Mutating a minibinder against an MbcA/ParS/Xre family antitoxin

The binder covers a surface of helices and loops on an MbcA/ParS/Xre antitoxin family protein from Thioalkalivibrio, where aromatic and aliphatic side chains lie among charged ones. The 93-residue minibinder meets it mainly with helix 2, supported by helices 1 and 4. Every structure here, and every gain, loss or lack of change in binding, is a computed estimate and not a measurement.

Target sequence: MAEQNEIEVRVARIREKAAVIFEDPEKAEHWMRARNRVLEAAPIDLLDSDEGAEMVETVLHRIEHGVFS

Starting binder sequence: MSAVERLKNVLEKNKDEGPLFVGNLLFAFYIKNVGDDDSDVSEEEKEQIKEIIIEALLKLGKNNPKKKEDLKEIAKDIFPDDKDEIDKLFKKI

A model of the two together, with the target as the first chain:
């Protein structure tokens, strides 16, 4: 129960960060659900582990500063 | 700055990054700047953006043969309506 809530909070935080970066929740969800060839998975599918979530946040950070800055 | 100019800047800024990472940035760029019909990107600009992205992915695939199939799949992810055209272009490199 507490671990599931912690996972849900982390997923929500990362989805919110993506929505801010893309300036549109629907665009962010499109990105989250598409297979990412750097990650070798869809970002949404990596969020159930600490390592996967950290990888997704790192890619989002690089997108923010490489594409949108 | 126009979307075309922003795209050219993204490519220049990231020219030393790995090919799949550059492909990933192009996917994110397209989603944000072109991804739906609410944008101020004209149909002429969309076509220019498509040409620039496909040429960049082709160049990356030619220069990085081990990543060619992944780069082709990235191109198809960005332009799913152009899969046959993309397949033909990637066969030539």
């Amino acid at each position: 129960m507490a671990e599931q809530n912690e996972i849900e909070v982390r997923v929500a935080r990362i989805r919110e960060k993506a929505a801010v970066i893309f300036e549109d929740p629907e665009k962010a969800e499109h990105w989250m659900r598409a297979r990412n060839r750097v990650l070798e998975a869809a970002p949404i599918d990596l969020l159930d582990s600490d390592e996967g979530a950290e990888m997704v946040e790192t890619v989002l950070h690089r997108i923010e500063h490489g594409v949108f800055s | 700055m126009s979307a075309v100019e922003r795209l050219k800047n993204v490519l220049e800024k990231n020219k030393d990054e790995g090919p799949l990472f550059v492909g990933n940035l192009l996917f994110a760029f397209y989603i944000k700047n072109v991804g739906d019909d609410d944008s101020d990107v004209s149909e002429e600009e969309k076509e220019q953006i498509k040409e620039i992205i496909i040429e960049a992915l082709l160049k990356l695939g030619k220069n990085n043969p081990k990543k060619k199939e992944d780069l082709k799949e990235i191109a198809k992810d960005i332009f799913p309506d152009d899969k046959d055209e993309i397949d033909k272009l990637f066969k030539k490199i």

Each candidate is made from the current lead, the best design up to that point, and is compared with it. Mutations are always in the binder.

1. Q: If you try Ser39Asp in the binder, what outcome for binding do you anticipate? A: A predicted improvement. Position 39 lies in a loop, and neither serine nor aspartate holds a lasting contact with the target. The mutation adds a negative charge, but the contacts do not explain the gain. This candidate becomes the current lead.

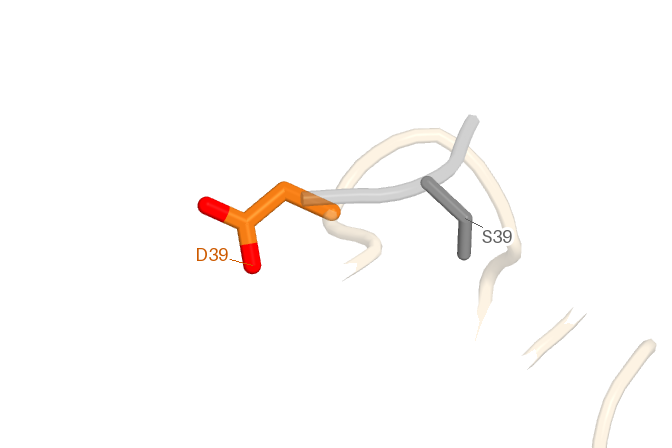
Ser39Asp, with no target residue near enough to draw; close-ups show the old side chain in gray, the new one in orange and target residues in blue. In every panel, a dashed line is a polar contact in that particular model; only those that persist from model to model count as bonds in the text.

2. Q: Do Arg6Lys and Phe21His together make this a weaker binder of the target? A: No, a stronger one is predicted. Position 6, in helix 1, has no stable target contact with either residue. In helix 2, Phe21 rests against the target's Arg62, and histidine keeps that contact while adding a hydrogen bond. A ring that can also accept a hydrogen bond plausibly suits arginine, although the two mutations are not separated here. Both are carried forward.

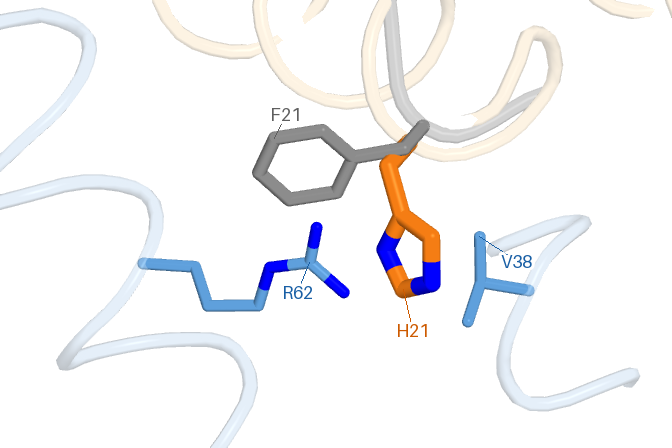
Phe21His beside the target's Val38 and Arg62.

3. Q: Is the Ile31Met candidate expected to keep, gain or lose binding to the target? A: It is likely to lose a great deal. Ile31, in helix 2, nestles among the target's Phe22, Lys27, His30 and Trp31, whereas methionine reaches only His30. The binder's Glu73 also loses touch with the target's Arg37. A compact, branched side chain seems to fill this largely aromatic hollow better than a long, flexible one. Ile31 stays.

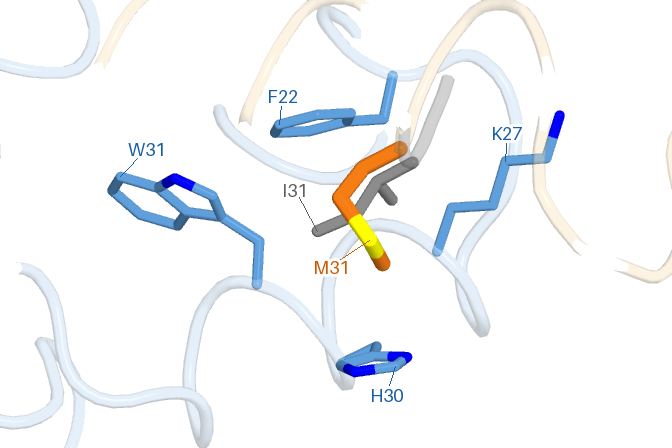
Ile31Met with the target's Phe22, Lys27, His30 and Trp31.

4. Q: What do you expect Glu73Met with Ile74Gly to do to the strength of binding, if anything? A: Probably weaken it greatly. In the current lead, both helix 4 residues lie against the target's Arg37. The candidate cannot be placed reliably on the target, so its contacts are unknown. Glycine removes a side chain and tends to destabilize helices, while methionine removes a negative charge near the arginine. Either could contribute, and neither is kept.

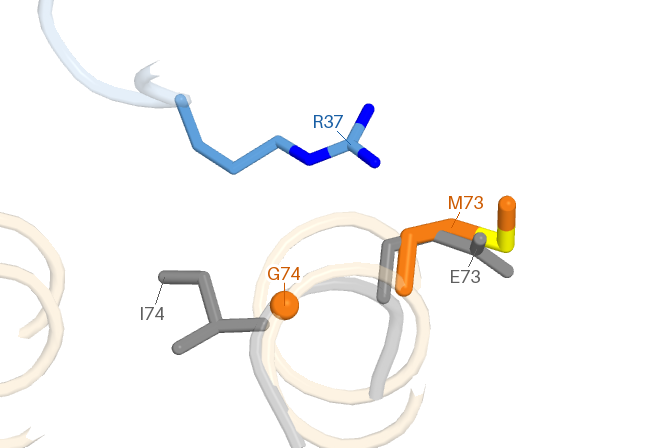
Glu73Met and Ile74Gly near the target's Arg37, with the candidate laid onto the earlier design's pose.

5. Q: If you combine Val10Ile and Asp36Asn, what outcome for binding do you anticipate? A: A large predicted decline. Val10, in helix 1, touches the target's Val67, while the loop residue Asp36 has no persistent target contact in the current lead. No dependable binding arrangement emerges for the candidate. The bulkier isoleucine might crowd Val67, or the loop might need its aspartate, but the pair cannot be disentangled. Both mutations are dropped.

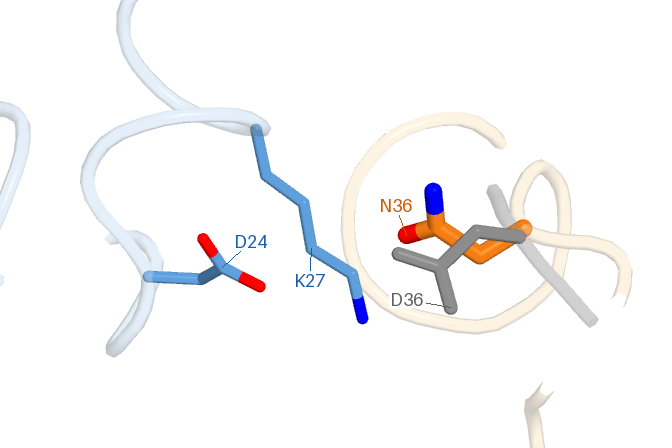
Asp36Asn near the target's Asp24 and Lys27, with the candidate laid onto the earlier design's pose.

6. Q: Do Lys13Ser and Asp36Val make this a weaker binder of the target? A: Yes, much weaker by prediction. Lys13, in helix 1, hydrogen-bonds to the backbone of the target's His65 and to its terminal Ser69, a reach that serine probably cannot match. The candidate's placement is too uncertain to confirm this. Both candidates that replace Asp36 fare badly, but each also alters a contact in helix 1, so the aspartate's role remains open. The current lead stands.

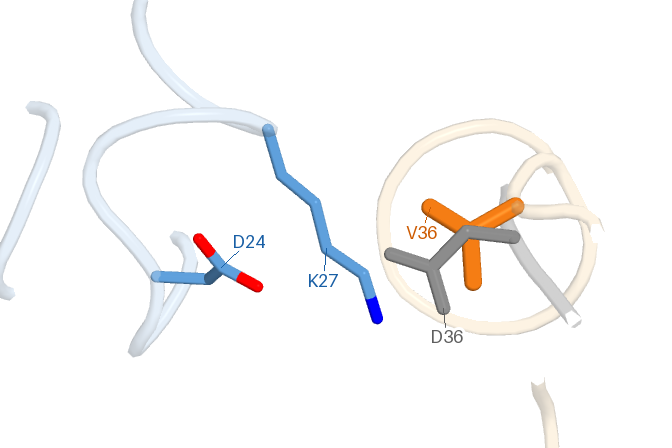
Asp36Val near the target's Asp24 and Lys27, with the candidate superimposed on the earlier design's pose.

7. Q: Should Leu20Phe be expected to keep, gain or lose binding? A: It is likely to lose binding. Leu20, in helix 2, just grazes the target's Arg37 and Val38, and phenylalanine brushes only Val38. The larger, stiffer ring gains no contact and may fit this edge of the interface less well, though such faint contacts explain little. Leu20 is retained.

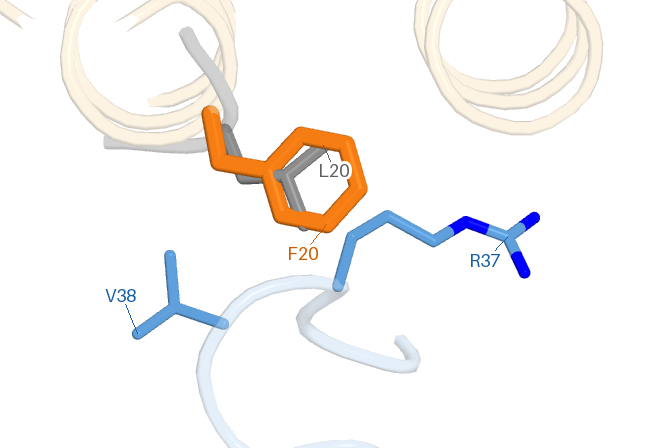
Leu20Phe beside the target's Arg37 and Val38.

8. Q: What do you expect Lys32Val to do to binding strength, if anything? A: Probably weaken it sharply. Lys32, in helix 2, lies along the target's Phe22, Glu23 and Phe68 and forms a salt bridge with Glu23, while its backbone hydrogen-bonds to the target's Lys27. With valine, the model finds no trustworthy placement. Lysine appears to do two jobs, offering a carbon chain to the rings and a positive tip to the glutamate, and valine has neither the length nor the charge. Lys32 stays.

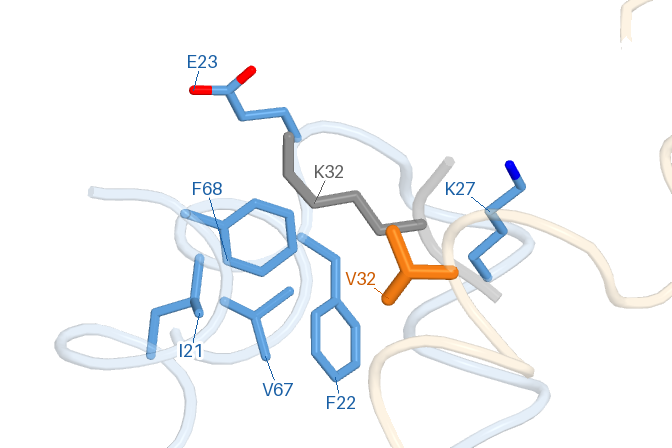
Lys32Val with the target's Ile21, Phe22, Glu23, Lys27, Val67 and Phe68.

9. Q: If you try Asp77Glu, what outcome for binding do you anticipate? A: A predicted decline. Asp77, in helix 4, forms a salt bridge with the target's Arg37, and glutamate forms one too, so the contacts alone do not account for the loss. The extra methylene may give a poorer geometry or more flexibility to restrain. The current lead keeps aspartate.

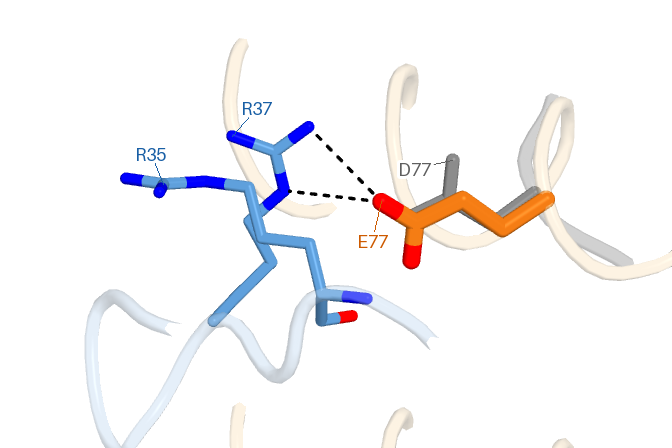
Asp77Glu near the target's Arg35 and Arg37.

10. Q: Do His21Val and Lys32Gln make this a weaker binder? A: Yes, the prediction is far weaker. Valine still touches the target's Arg62 but lacks histidine's hydrogen bond. Glutamine keeps contact with the target's Phe22 and Phe68, retains the backbone bond to Lys27 and adds a hydrogen bond to Phe22's backbone, yet gives up Glu23 and its salt bridge. Elsewhere, the binder's Glu17 loses its salt bridge to Arg62, and its Glu73 leaves Arg37. The lost polar pairings probably matter, but neither mutation can be singled out. Neither is adopted.

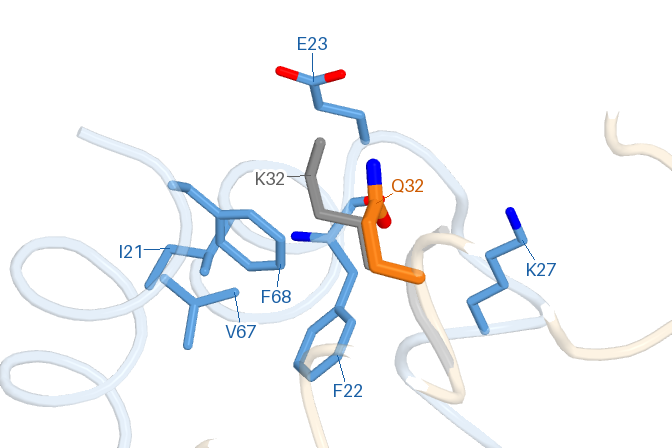
Lys32Gln with the target's Ile21, Phe22, Glu23, Lys27, Val67 and Phe68.

11. Q: Is the candidate with Leu25Ser and Phe29Arg expected to keep, gain or lose binding? A: It is likely to lose heavily. In helix 2, Leu25 covers the target's Ile63 and Val67, and Phe29 also leans on Val67. The candidate has no convincing modelled position on the target. A small polar residue and a charged one are presumably poor partners for this greasy patch, though their separate effects are unknown. The current lead is unchanged.

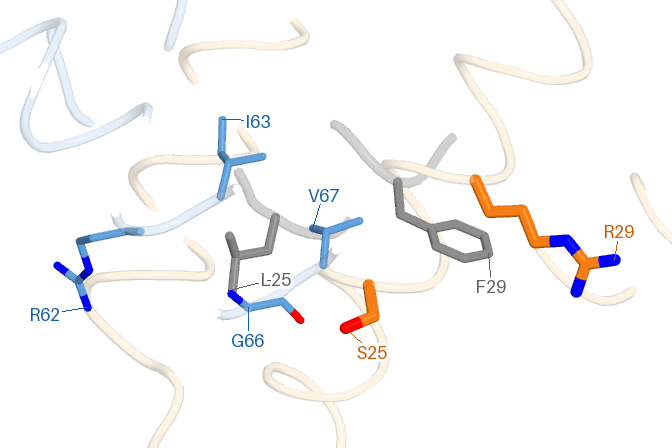
Leu25Ser and Phe29Arg near the target's Arg62, Ile63, Gly66 and Val67, with the candidate laid onto the earlier design's pose.

12. Q: What do you expect Ile74Val to do to binding, if anything? A: Probably next to nothing. Valine, one carbon smaller, sits against the target's Arg37 just as isoleucine does. Either branched hydrophobic side chain seems adequate at this helix 4 position. With no clear gain, Ile74 remains.

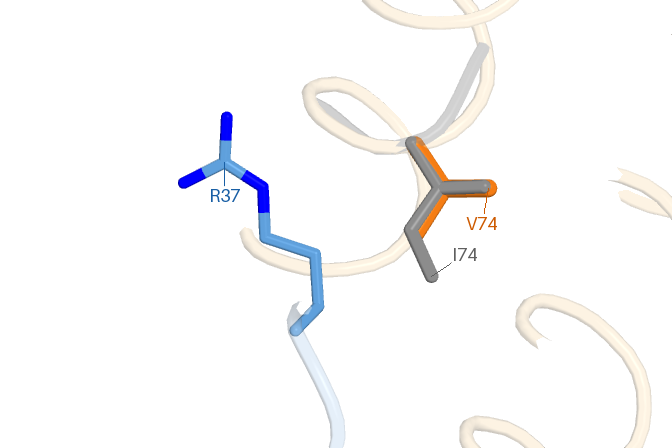
Ile74Val beside the target's Arg37.

13. Q: If you try Asp39Thr, what outcome for binding do you anticipate? A: Essentially no predicted change. Neither residue keeps a regular contact with the target from this loop. Since neutral threonine does about as well, negative charge is an unlikely explanation for the earlier gain over serine. Asp39 stays in the current lead.

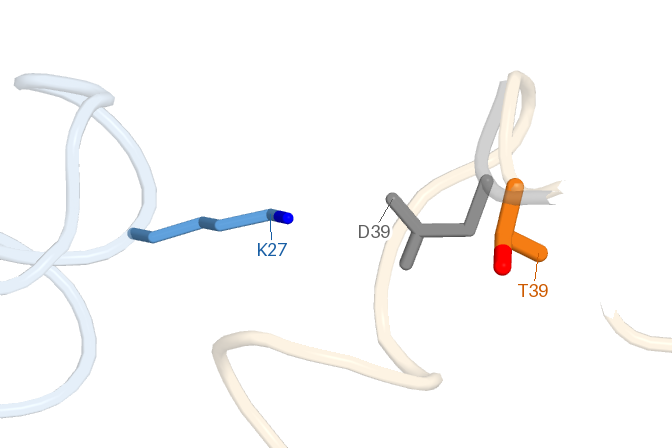
Asp39Thr with the target's Lys27.

14. Q: Do Leu7Ala and Asn24Glu make this a weaker binder? A: No, a much stronger one is predicted. Position 7, in helix 1, makes no sustained target contact before or after. In helix 2, Asn24 hydrogen-bonds to the target's Asn36, whereas glutamate lies across Asn36 and Val38 and hydrogen-bonds to the backbone of Arg37. The binder's Leu20 and Asp70 now settle against Arg37, while its Glu73 lets go. Glutamate's reach may seat this target loop more snugly, but the alanine could also contribute. Both mutations enter the current lead.

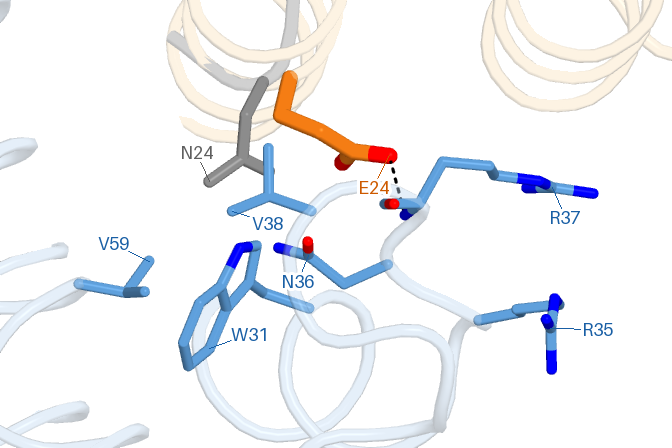
Asn24Glu with the target's Trp31, Arg35, Asn36, Arg37, Val38 and Val59.

15. Q: Is Glu24Asp expected to keep, gain or lose binding? A: It is likely to lose binding. Aspartate hydrogen-bonds to the target's Asn36 and touches Val38, but misses the Arg37 backbone. The binder's Leu20 and Asp70 lose Arg37, and its Lys13 loses a hydrogen bond to the backbone of the target's Ser69. The binder's Glu73 regains Arg37, with a salt bridge, but this does not compensate. Because the charge is unchanged, this single mutation suggests that length matters at position 24. Glutamate stays.

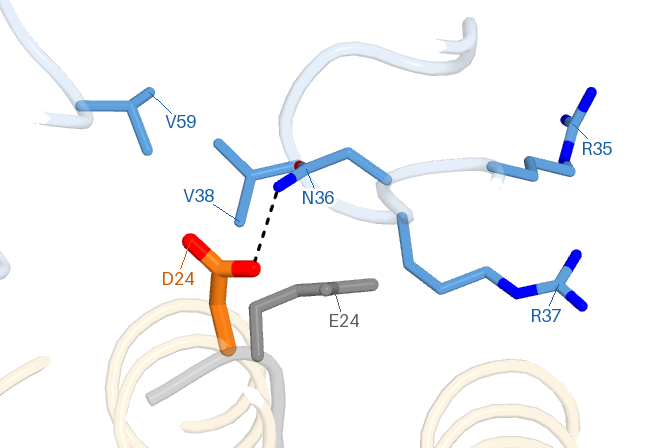
Glu24Asp with the target's Arg35, Asn36, Arg37, Val38 and Val59.

16. Q: What do you expect Asn14Ser with Glu24Ser to do to binding strength, if anything? A: Probably weaken it. Asn14, in helix 1, hydrogen-bonds to the backbone of the target's Gly66, and serine there holds no lasting contact. Ser24 bonds to the target's Asn36 but gives up Val38 and the Arg37 backbone. The binder's Lys13 also slips off Gly66, and its Asp70 off Arg37. Both serines look too short, though their shares of the loss are unknown. Neither is kept.

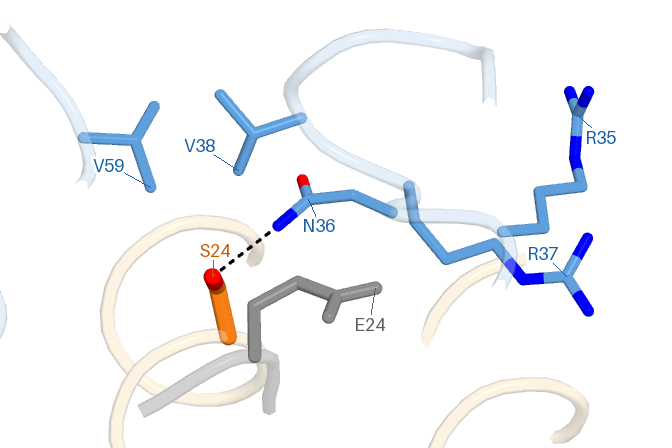
Glu24Ser with the target's Arg35, Asn36, Arg37, Val38 and Val59.

17. Q: If you try His21Phe together with Glu24Asn, what outcome for binding do you anticipate? A: A steep predicted decline. Both mutations restore starting residues. Phenylalanine still meets the target's Arg62, but lacks the hydrogen bond and the Val38 contact that histidine has in the current lead. Asparagine touches Val38 and bonds to the target's Asn36 in place of the Arg37 backbone, and the binder's Leu20 and Asp70 lose Arg37. Lys6 and Ala7 are still present, which supports the value of His21 and Glu24 as a pair. The current lead stands.

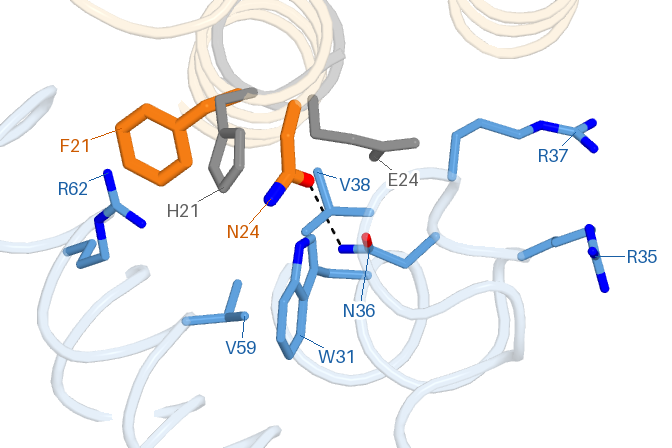
His21Phe and Glu24Asn with the target's Trp31, Arg35, Asn36, Arg37, Val38, Val59 and Arg62.

The best design overall is candidate 14, carrying Arg6Lys, Leu7Ala, Phe21His, Asn24Glu and Ser39Asp. It is predicted to bind far better than the starting design, with a confidently modelled interface.

Final binder sequence: MSAVEKAKNVLEKNKDEGPLHVGELLFAFYIKNVGDDDDDVSEEEKEQIKEIIIEALLKLGKNNPKKKEDLKEIAKDIFPDDKDEIDKLFKKI

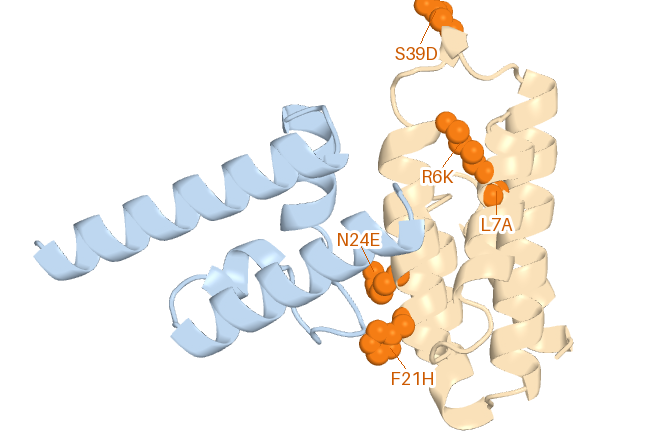
The whole final complex, with the target in pale blue, the binder in pale orange and side chains that differ from the start as orange spheres.

Against this target, the predictions favor a hydrophobic face on helix 2. Branched Ile31 fills the hollow by the target's Phe22, His30 and Trp31, and Leu25 and Phe29 cover the target's Ile63 and Val67 patch. The binder's Phe27 and Ala28 extend this face, though neither is varied here.

Around it, the predictions favor polar side chains of matching reach: long, positive Lys32 for the target's Glu23, Glu24 for the Arg37 backbone, short Asp77 for the Arg37 side chain and, less certainly, His21 for Arg62. Position 74 accepts isoleucine or valine. Val10, Lys13 and Asn14 hold the target's C-terminal stretch and seem worth keeping, although they change only in paired mutations.

The single mutations to avoid are methionine at 31, valine at 32, aspartate at 24, glutamate at 77 and phenylalanine at 20. Paired mutations also caution against polar residues at 25 and 29 and against stripping positions 73 and 74 of their charge and bulk. Even a swap that preserves charge or hydrophobicity can cost predicted binding when length or shape changes.